# Reshaping a minibinder for the Corynebacterium protein cgR_1859

A phenylalanine projects from a helix of cgR_1859, a UPF0102 protein of Corynebacterium glutamicum. The starting 69-residue minibinder covered it with two helices and laid a strand along the edge of the target's sheet. All structures and binding effects described here came from computer prediction, not from bench experiments.

Target sequence: MKTQKQYLGAFGEDVALQQYLDDQATLLDRNVRYSCGELDLIVRLASGVVVFVEVKTRRGSAFDSAAAVNNQKMLRMRRAAALWLEGKPYTPIRFDVVAIVLDPHTGRPGITVYEDVEHGAR

Starting binder: MRVREFFFDFSSSSSSSAASKRRFRRNLKELLEEFDEFVASGGDDDDDDDISPAELRLLILRMLLLAAQ

Folding the sequences together gives this model.
């Protein structure tokens, strides 16, 4: 049975997934859990690139810019991705972070997508 | 890294398939049903979130209304 925080997270993940599907991506897997780490969403872009997505959901006003993935979480994501890729044919990969900001008064989530976070910001 | 910011807009996405939108609506309906059972059972709030059950329910309902357009 889910907690309220888990329902909030599931809602945010559904919103995030729809954004990738709107961009012609396909869902490969979700909620993948290993002892070393976990992956919220795994999608394949129209380009063929496989994207491992971390979804962060919180209450706030839209476009809060504070949603960074720390180095420890990034390491856990890379470890989980390596396990998920084991035995599969080579494919280019990417890591994204999606921040979903919920404001109950407006009814429309704010969405920030940080694409390709492994290569750092410029 | 590239950063994109926007509001969710289900109706303006011209590239999404009807099947994809139907899946989204179905998933939200299932989530709402599960959440209503959780609340009706007196659900234990183990997490210290600032969003109330009523507020979360309202967000899910508003998304379903948007997806019905």
């Amino acid at each position: 049975m889910k907690t309220q925080k888990q329902y909030l997270g599931a809602f945010g993940e559904d919103v995030a997934l729809q954004q990738y599907l709107d961009d012609q991506a396909t869902l490969l897997d979700r909620n993948v859990r290993y002892s070393c780490g976990e992956l919220d969403l795994i999608v394949r872009l129209a380009s063929g690139v496989v994207v491992f997505v971390e979804v962060k959901t919180r209450r706030g006003s839209a476009f809060d810019s504070a949603a960074a993935v720390n180095n420890q979480k990034m390491l856990r994501m890379r470890r989980a991705a390596a396990l998920w890729l084991e035995g599969k044919p080579y494919t280019p990969i990417r890591f994204d972070v999606v921040a979903i900001v919920l404001d109950p008064h407006t009814g429309r989530p704010g969405i920030t997508v940080y694409e390709d976070v492994e290569h750092g910001a410029r | 890294m590239r950063v994109r910011e926007f509001f969710f807009d289900f109706s303006s996405s011209s590239s999404s398939s009807a099947a994809s939108k139907r899946r989204f609506r179905r998933n939200l309906k299932e989530l709402l049903e599960e959440f209503d059972e959780f609340v009706a059972s007196g659900g234990d709030d183990d997490d210290d979130d600032d969003i109330s059950p009523a507020e979360l329910r309202l967000l899910i309902l508003r998304m379903l209304l948007l997806a019905a357009q």

Each variant was built on and compared with the current lead, the best design up to that point.

## F6T/I60E

In the binder's strand, Phe6 packed against the target's Gln19, Ile111 and Val113. Ile60, in its second helix, touched that projecting phenylalanine, Phe11. Following F6T/I60E, predicted binding was greatly reduced, and the edits were dropped. No reliable complex emerged. Shrinking one hydrophobic contact and putting a charge at another could both have been costly.

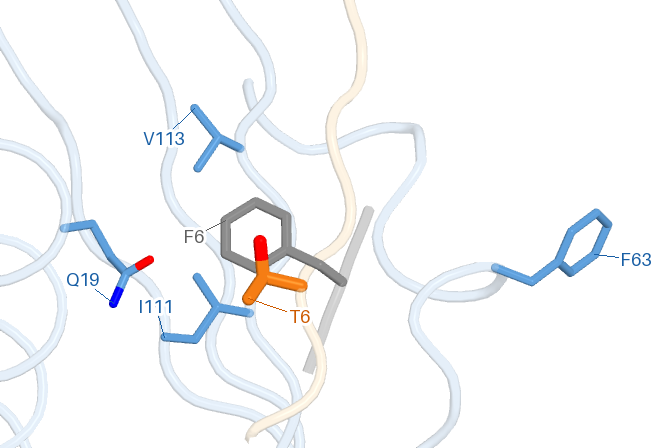
F6T near target Gln19, Phe63, Ile111 and Val113, with the old side chain gray, the new one orange and target residues blue. The close-ups each come from a single predicted structure, whose polar contacts are dashed; some don't hold up in repeat predictions, and the text doesn't count them.

## E5S/D44G

The binder's strand residue Glu5 lay against target Phe63 and Thr112, while Asp44, in a loop, had no lasting contact. With E5S/D44G engineered in, the target was predicted to find the binder a tighter partner, and this became the current lead. Ser5 kept the Phe63 contact and hydrogen-bonded to Thr112, while Gly44 grazed target Gln4. A short hydroxyl side chain may suit the neighboring threonine, though either edit could have helped.

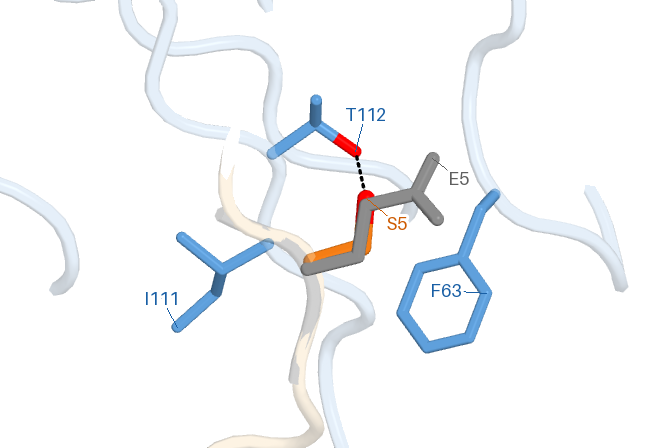
E5S beside target Phe63, Ile111 and Thr112.

## R2W/S15N

Binder Arg2 paired its backbone with that of target Glu115, and the loop residue Ser15 touched target Gln24. With R2W/S15N, the modelled binder appeared to hold the target about as tightly, so the lead stood. Trp2 preserved the backbone hydrogen bond, which needs no particular side chain, and Asn15 only brushed target Asp22 and Gln24.

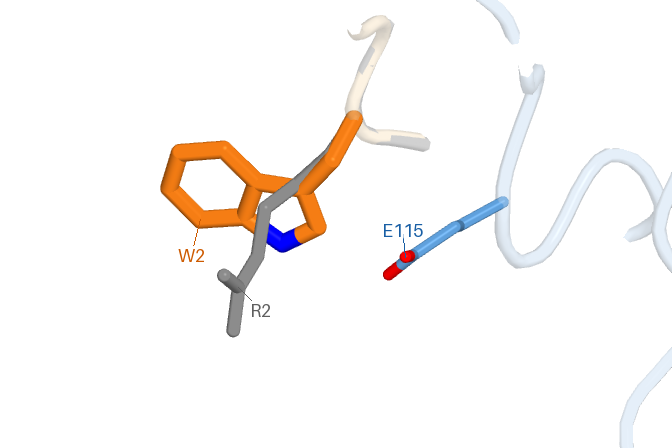
R2W next to target Glu115.

## F24P/F35Y/M63F

In the binder's first helix, Phe24 covered target Asp14, Val15 and Gln18, and Phe35 met target Tyr7. Met63, in the second, touched target Phe11 and Pro109. After F24P/F35Y/M63F, the binder was expected to bind far more loosely, and the variant was set aside. Tyr35 added a hydrogen bond to target Gln4 and the new Phe63 reached target Val15, but Pro24 made no stable contact. Losing the ring and inserting a helix-breaking proline plausibly outweighed those gains.

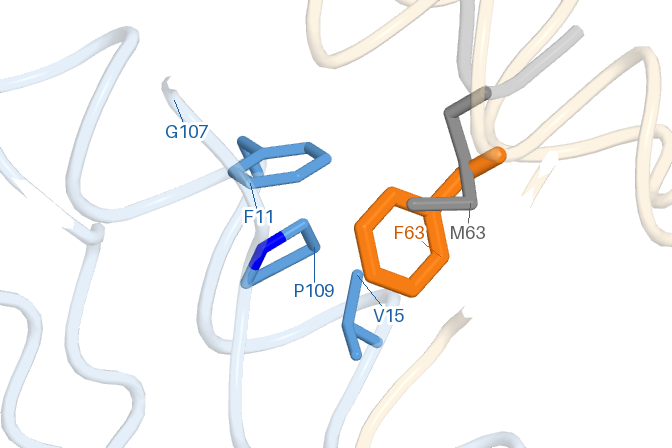
M63F among target Phe11, Val15, Gly107 and Pro109.

## M1H/L31N

The binder's Met1 rested on target Tyr114, Asp116, Val117 and Gly120. Leu31, in the first helix, packed against target Tyr7, Ala10 and Phe11. Following M1H/L31N, computed binding fell sharply, and neither edit was kept. His1 touched only Asp116, and Asn31 traded its packing for a hydrogen bond to target Asp14. That bond was probably poor payment for the hydrophobic contact lost at both positions.

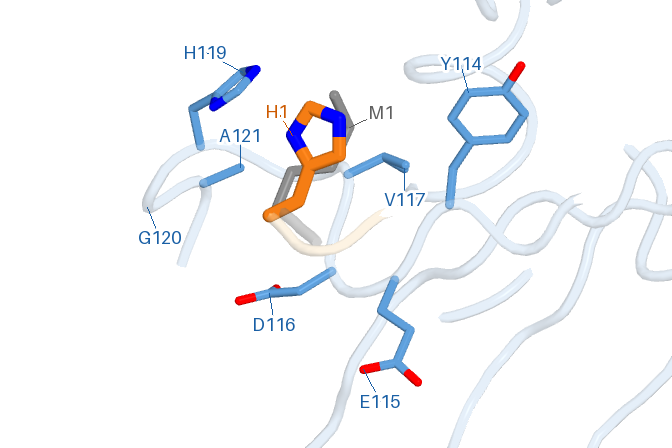
M1H with target Tyr114, Glu115, Asp116, Val117, His119, Gly120 and Ala121.

## F24S/R62T

Binder Phe24 lay across target Asp14, Val15 and Gln18. Arg62, in the second helix, hydrogen-bonded to the backbone of target Pro104 and His105 and touched Gly107. Once F24S/R62T was introduced, the target was expected to find the binder a much looser partner, and the lead was retained. The complex could not be modelled with confidence. Serine cannot cover what a phenyl ring does, and threonine lacks arginine's reach, so both may have contributed.

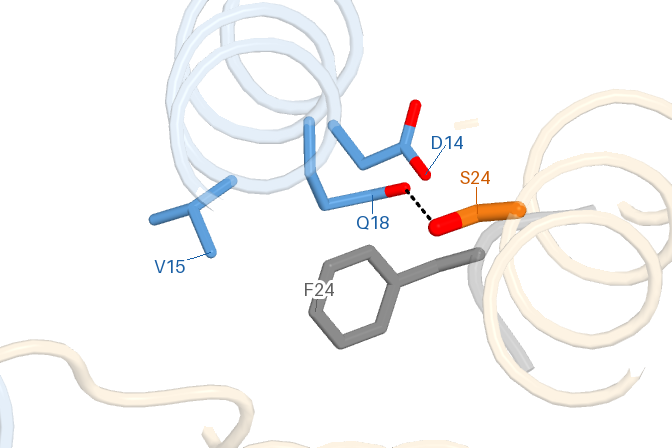
F24S facing target Asp14, Val15 and Gln18.

## F8I/F10I/S15F

These edits fell in the loop after the binder's strand. Phe8 nestled among target Val15, Gln18, Gln19, Pro109 and Ile111, Phe10 touched Gln18, and Ser15 touched Gln24. With F8I/F10I/S15F, the binder appeared in the model to bind less tightly, and the edits were discarded. Ile8 lost Gln18 and a backbone hydrogen bond to target Arg108, and Ile10 lost steady contact, although Phe15 reached Gln18. Branched isoleucine probably spanned this surface less well than flat rings did.

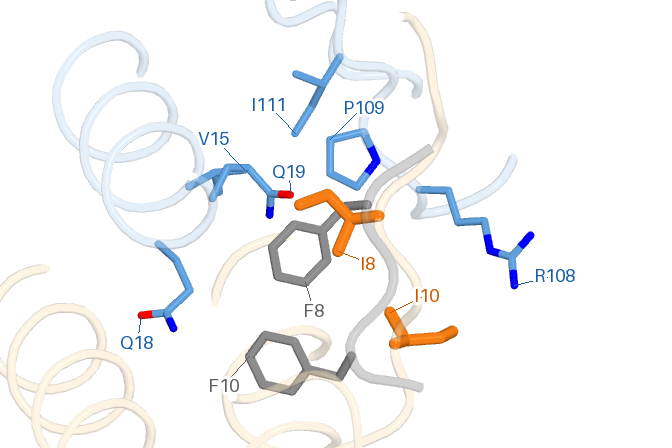
F8I and F10I near target Val15, Gln18, Gln19, Arg108, Pro109 and Ile111.

## F24N/L28E

One helical turn from binder Phe24 and its contacts with target Asp14, Val15 and Gln18, Leu28 packed on target Phe11. After F24N/L28E, the prediction was for far looser binding, leaving the lead in place. No dependable binding mode was found. Both edits made a hydrophobic face polar, and burying glutamate against an aromatic ring would likely cost it its water with little in return.

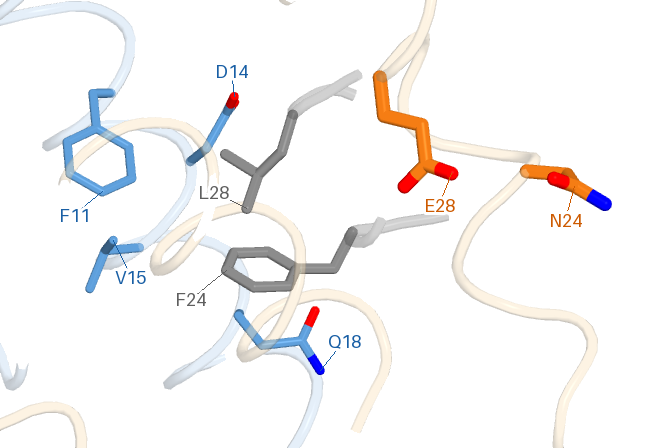
F24N and L28E, laid onto the earlier design's pose, with target Phe11, Asp14, Val15 and Gln18.

## D9L/S52T

Two binder loop residues made only glancing contacts, Asp9 with target Arg108 and Ser52 with target Gln4. Following D9L/S52T, predicted binding was enhanced, and both edits joined the current lead. Leu9 packed against Arg108 and its backbone hydrogen-bonded to target Gln19, while binder Ser11 engaged target Asp22. Thr52 still only skimmed Gln4. Leucine may have settled the loop by leaning on arginine's hydrocarbon stem, though it was not tested alone.

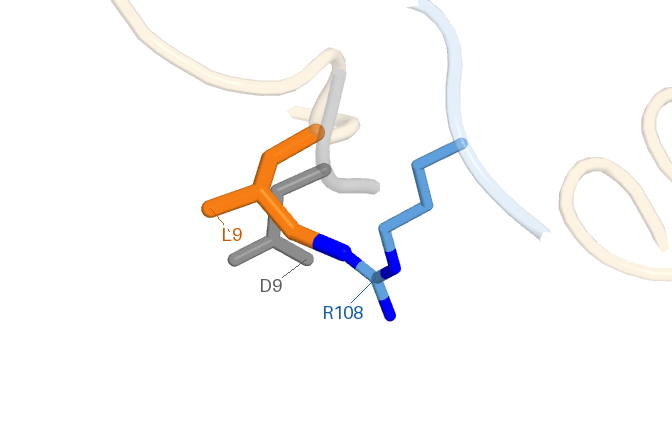
D9L beside target Arg108.

## F7D/R62M

The binder's strand residue Phe7 touched target Ala62, Arg108 and Gly110, and Arg62 now hydrogen-bonded to the backbone of target Pro104 and Thr106. With F7D/R62M built in, the target was predicted to find the binder a looser partner, so the pair was rejected. Asp7 scarcely reached target Pro109, and Met62 packed along Gly107 to Pro109 without arginine's hydrogen bonds. Binder Phe8 also lost its backbone bonds, suggesting that the strand's end had loosened.

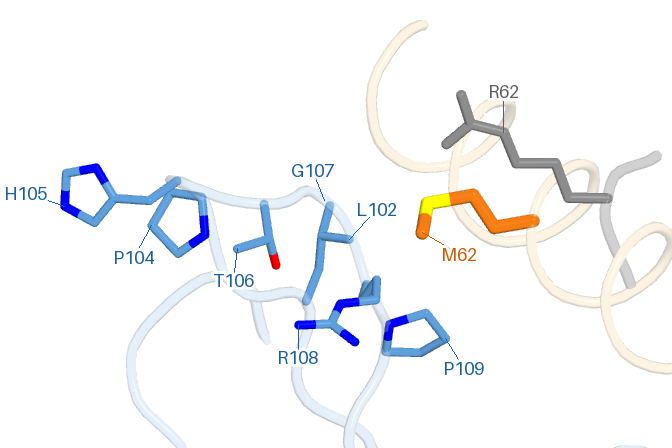
R62M near target Leu102 and the loop from Pro104 to Pro109.

## F7Y/L31R/D46E

Binder Phe7 lay on target Ala62, Arg108 and Gly110, Leu31 sat against Tyr7, Ala10 and Phe11, and the loop residue Asp46 had no regular partner. With F7Y/L31R/D46E, the modelled binder appeared to bind much less tightly, and the lead was unchanged. The binder's new Tyr7 packed much as before, and Glu46 stayed free. Arg31 formed a salt bridge with target Asp14, but left target Tyr7 and approached the positive charges of target Lys2 and Arg30, making it the likeliest cause.

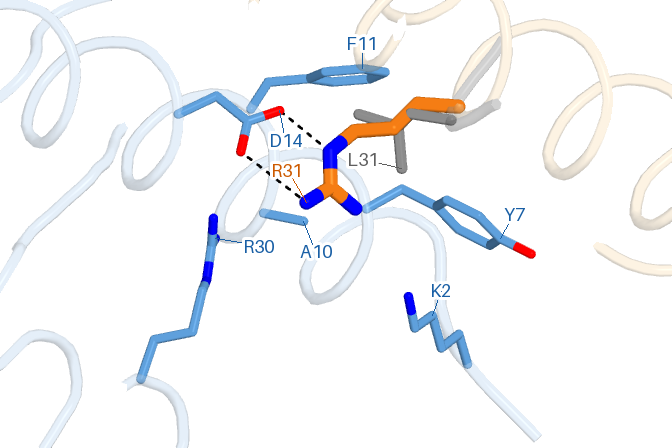
L31R among target Lys2, Tyr7, Ala10, Phe11, Asp14 and Arg30.

## R2Y/D47Q

In this lead, binder Arg2 added packing and a salt bridge to its backbone bond with target Glu115. Asp47, in a loop, grazed target Gln4 and Lys5. After R2Y/D47Q, the binder was expected to bind about as before, and the edits were not adopted. Tyr2 kept the backbone bond and packing, while Gln47 made no lasting contact. As with tryptophan, the charge at position 2 seemed dispensable.

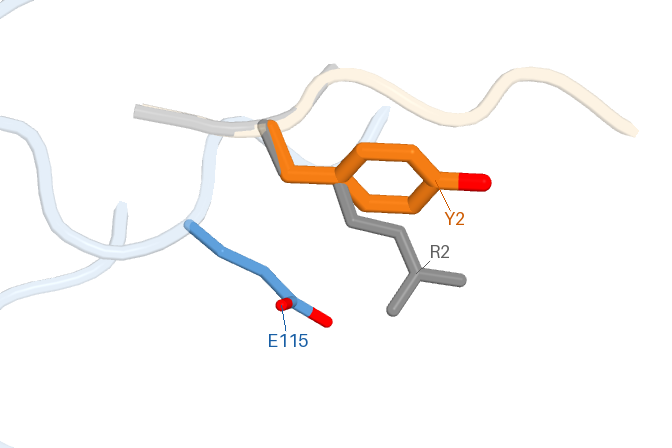
R2Y next to target Glu115.

## V3I/F24Y/L31Q

Val3, in the binder's strand, touched target Tyr114, while Phe24 and Leu31 lay along the target helix between Tyr7 and Gln18. Following V3I/F24Y/L31Q, computed binding dropped steeply, and the variant was abandoned. The prediction gave no trustworthy arrangement. Glutamine again put a polar group at position 31, and tyrosine's hydroxyl may have fitted poorly at 24, but the effects could not be separated.

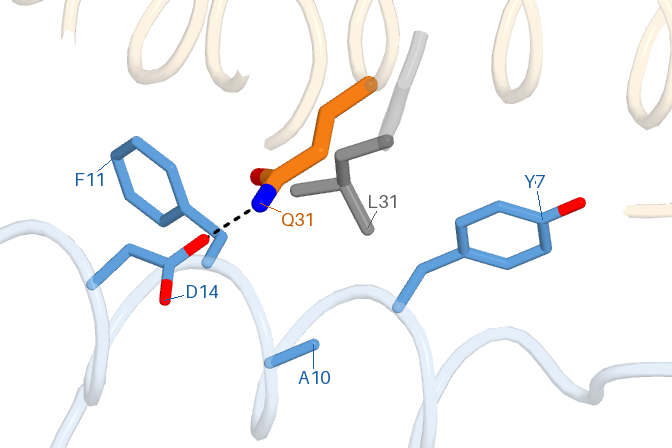
L31Q facing target Tyr7, Ala10, Phe11 and Asp14.

## R23F/L59K

Arg23, in the binder's first helix, brushed target Leu21. Leu59, in the second, fitted among target Phe11, Leu102 and Pro104. Given R23F/L59K, the target was predicted to find the binder a far looser partner, and the lead held. No convincing complex formed in the model. Lysine's charge among nonpolar neighbors was a likelier cause than the change at peripheral position 23.

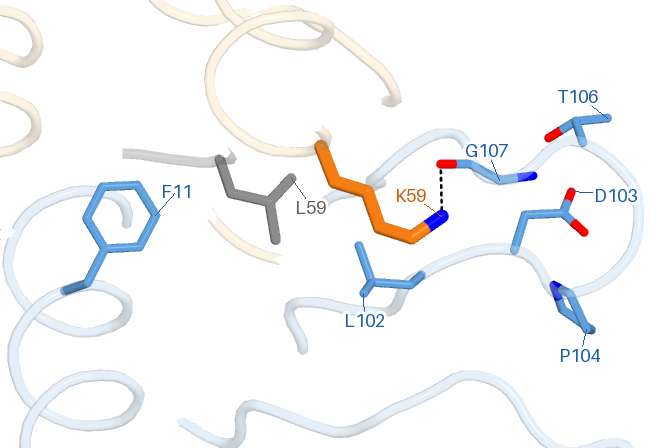
L59K near target Phe11, Leu102, Asp103, Pro104, Thr106 and Gly107.

## D50P/P53A/I60M

The backbone of the binder's loop residue Asp50 hydrogen-bonded to target Arg59. In the second helix, Pro53 touched target Gln4 and Ile60 touched Phe11. With D50P/P53A/I60M, the binder appeared in the prediction to bind more tightly, and it became the current lead. Pro50 gave up the hydrogen bond and packed on target Leu8, Ala53 barely met Gln4, and Met60 stayed on Phe11. Binder Leu56 also reached Phe11, and Asp45 and Asp49 engaged Gln4. Together, the edits may have seated the loop and helix more snugly.

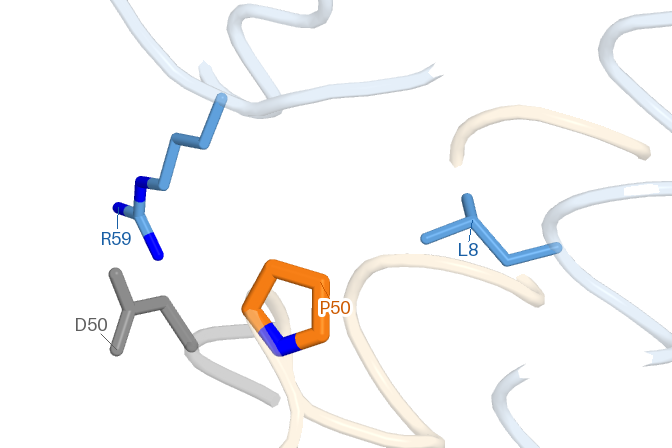
D50P with target Leu8 and Arg59.

## V3I/S16A

Binder Val3 packed on target Tyr114, and Ser16, in the first helix, skimmed target Leu21. After V3I/S16A, binding was expected to stay about the same, so the lead was kept. Ile3 held the Tyr114 contact, and Ala16 had no steady partner. This tolerance suggested that V3I had not driven the predicted loss with V3I/F24Y/L31Q.

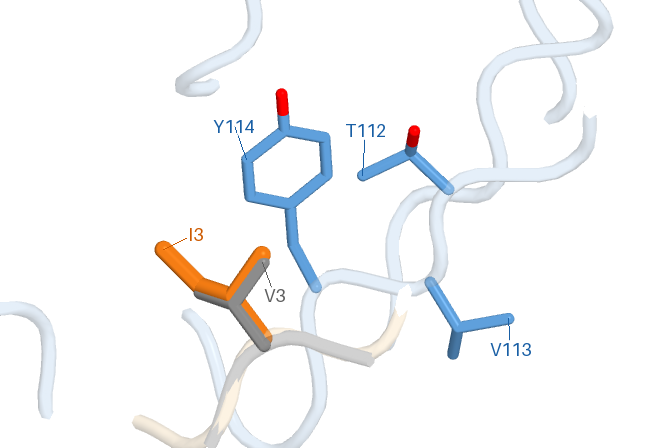
V3I beside target Thr112, Val113 and Tyr114.

## E34L/M60F

Glu34, in the binder's first helix, formed a salt bridge with target Lys2 and met target Tyr7 through packing and a backbone hydrogen bond. Met60 rested on target Phe11. Following E34L/M60F, predicted binding was essentially unaltered, and the edits were left out. Leu34 lost the salt bridge but kept Tyr7. Phe60 still touched Phe11, although binder Leu56 lost its packing on Tyr7 and Phe11. Either the changes were minor or they offset each other.

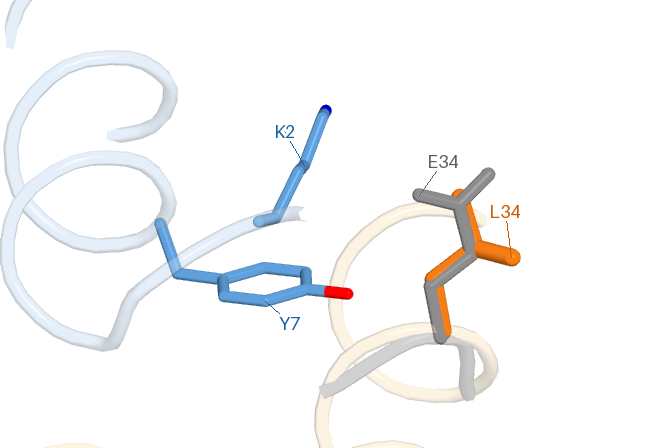
E34L near target Lys2 and Tyr7.

## The resulting design

The best design combined E5S/D44G, D9L/S52T and D50P/P53A/I60M. Its interface was modelled with confidence, and it was predicted to bind far better than the starting binder.

Final binder: MRVRSFFFLFSSSSSSSAASKRRFRRNLKELLEEFDEFVASGGGDDDDDPITAAELRLLMLRMLLLAAQ

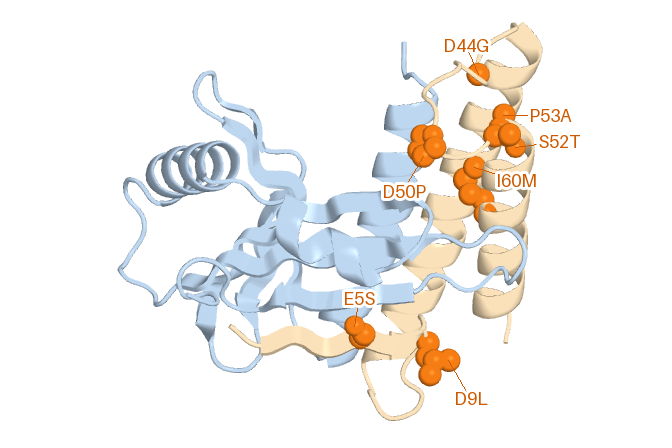
The final complex, with the target pale blue, the binder pale orange and side chains that differ from the start as orange spheres.

## What this target wants from a binder

The predictions favored a hydrophobic cover over target Phe11 and its helix, supplied by binder Phe24, Leu28, Leu31, Leu56, Leu59, Met60 and Met63. Position 60 accepted isoleucine, methionine or phenylalanine. Every variant that replaced Phe24, even with tyrosine, or put a polar or charged residue at 28, 31, 59 or 60 fared far worse, although each carried other edits too.

They also favored a strand paired with the target's sheet edge, with aromatic rings at binder positions 6, 7, 8 and 10, and an arginine at 62 to reach the backbone around target Pro104. Positions 2 and 3 tolerated the substitutions tried.

Predicted gains came from sets of edits that included a small hydroxyl at binder position 5, leucine at 9 and proline at 50. The main thing the models advised against was trading hydrophobic packing on the target helix for a hydrogen bond or salt bridge.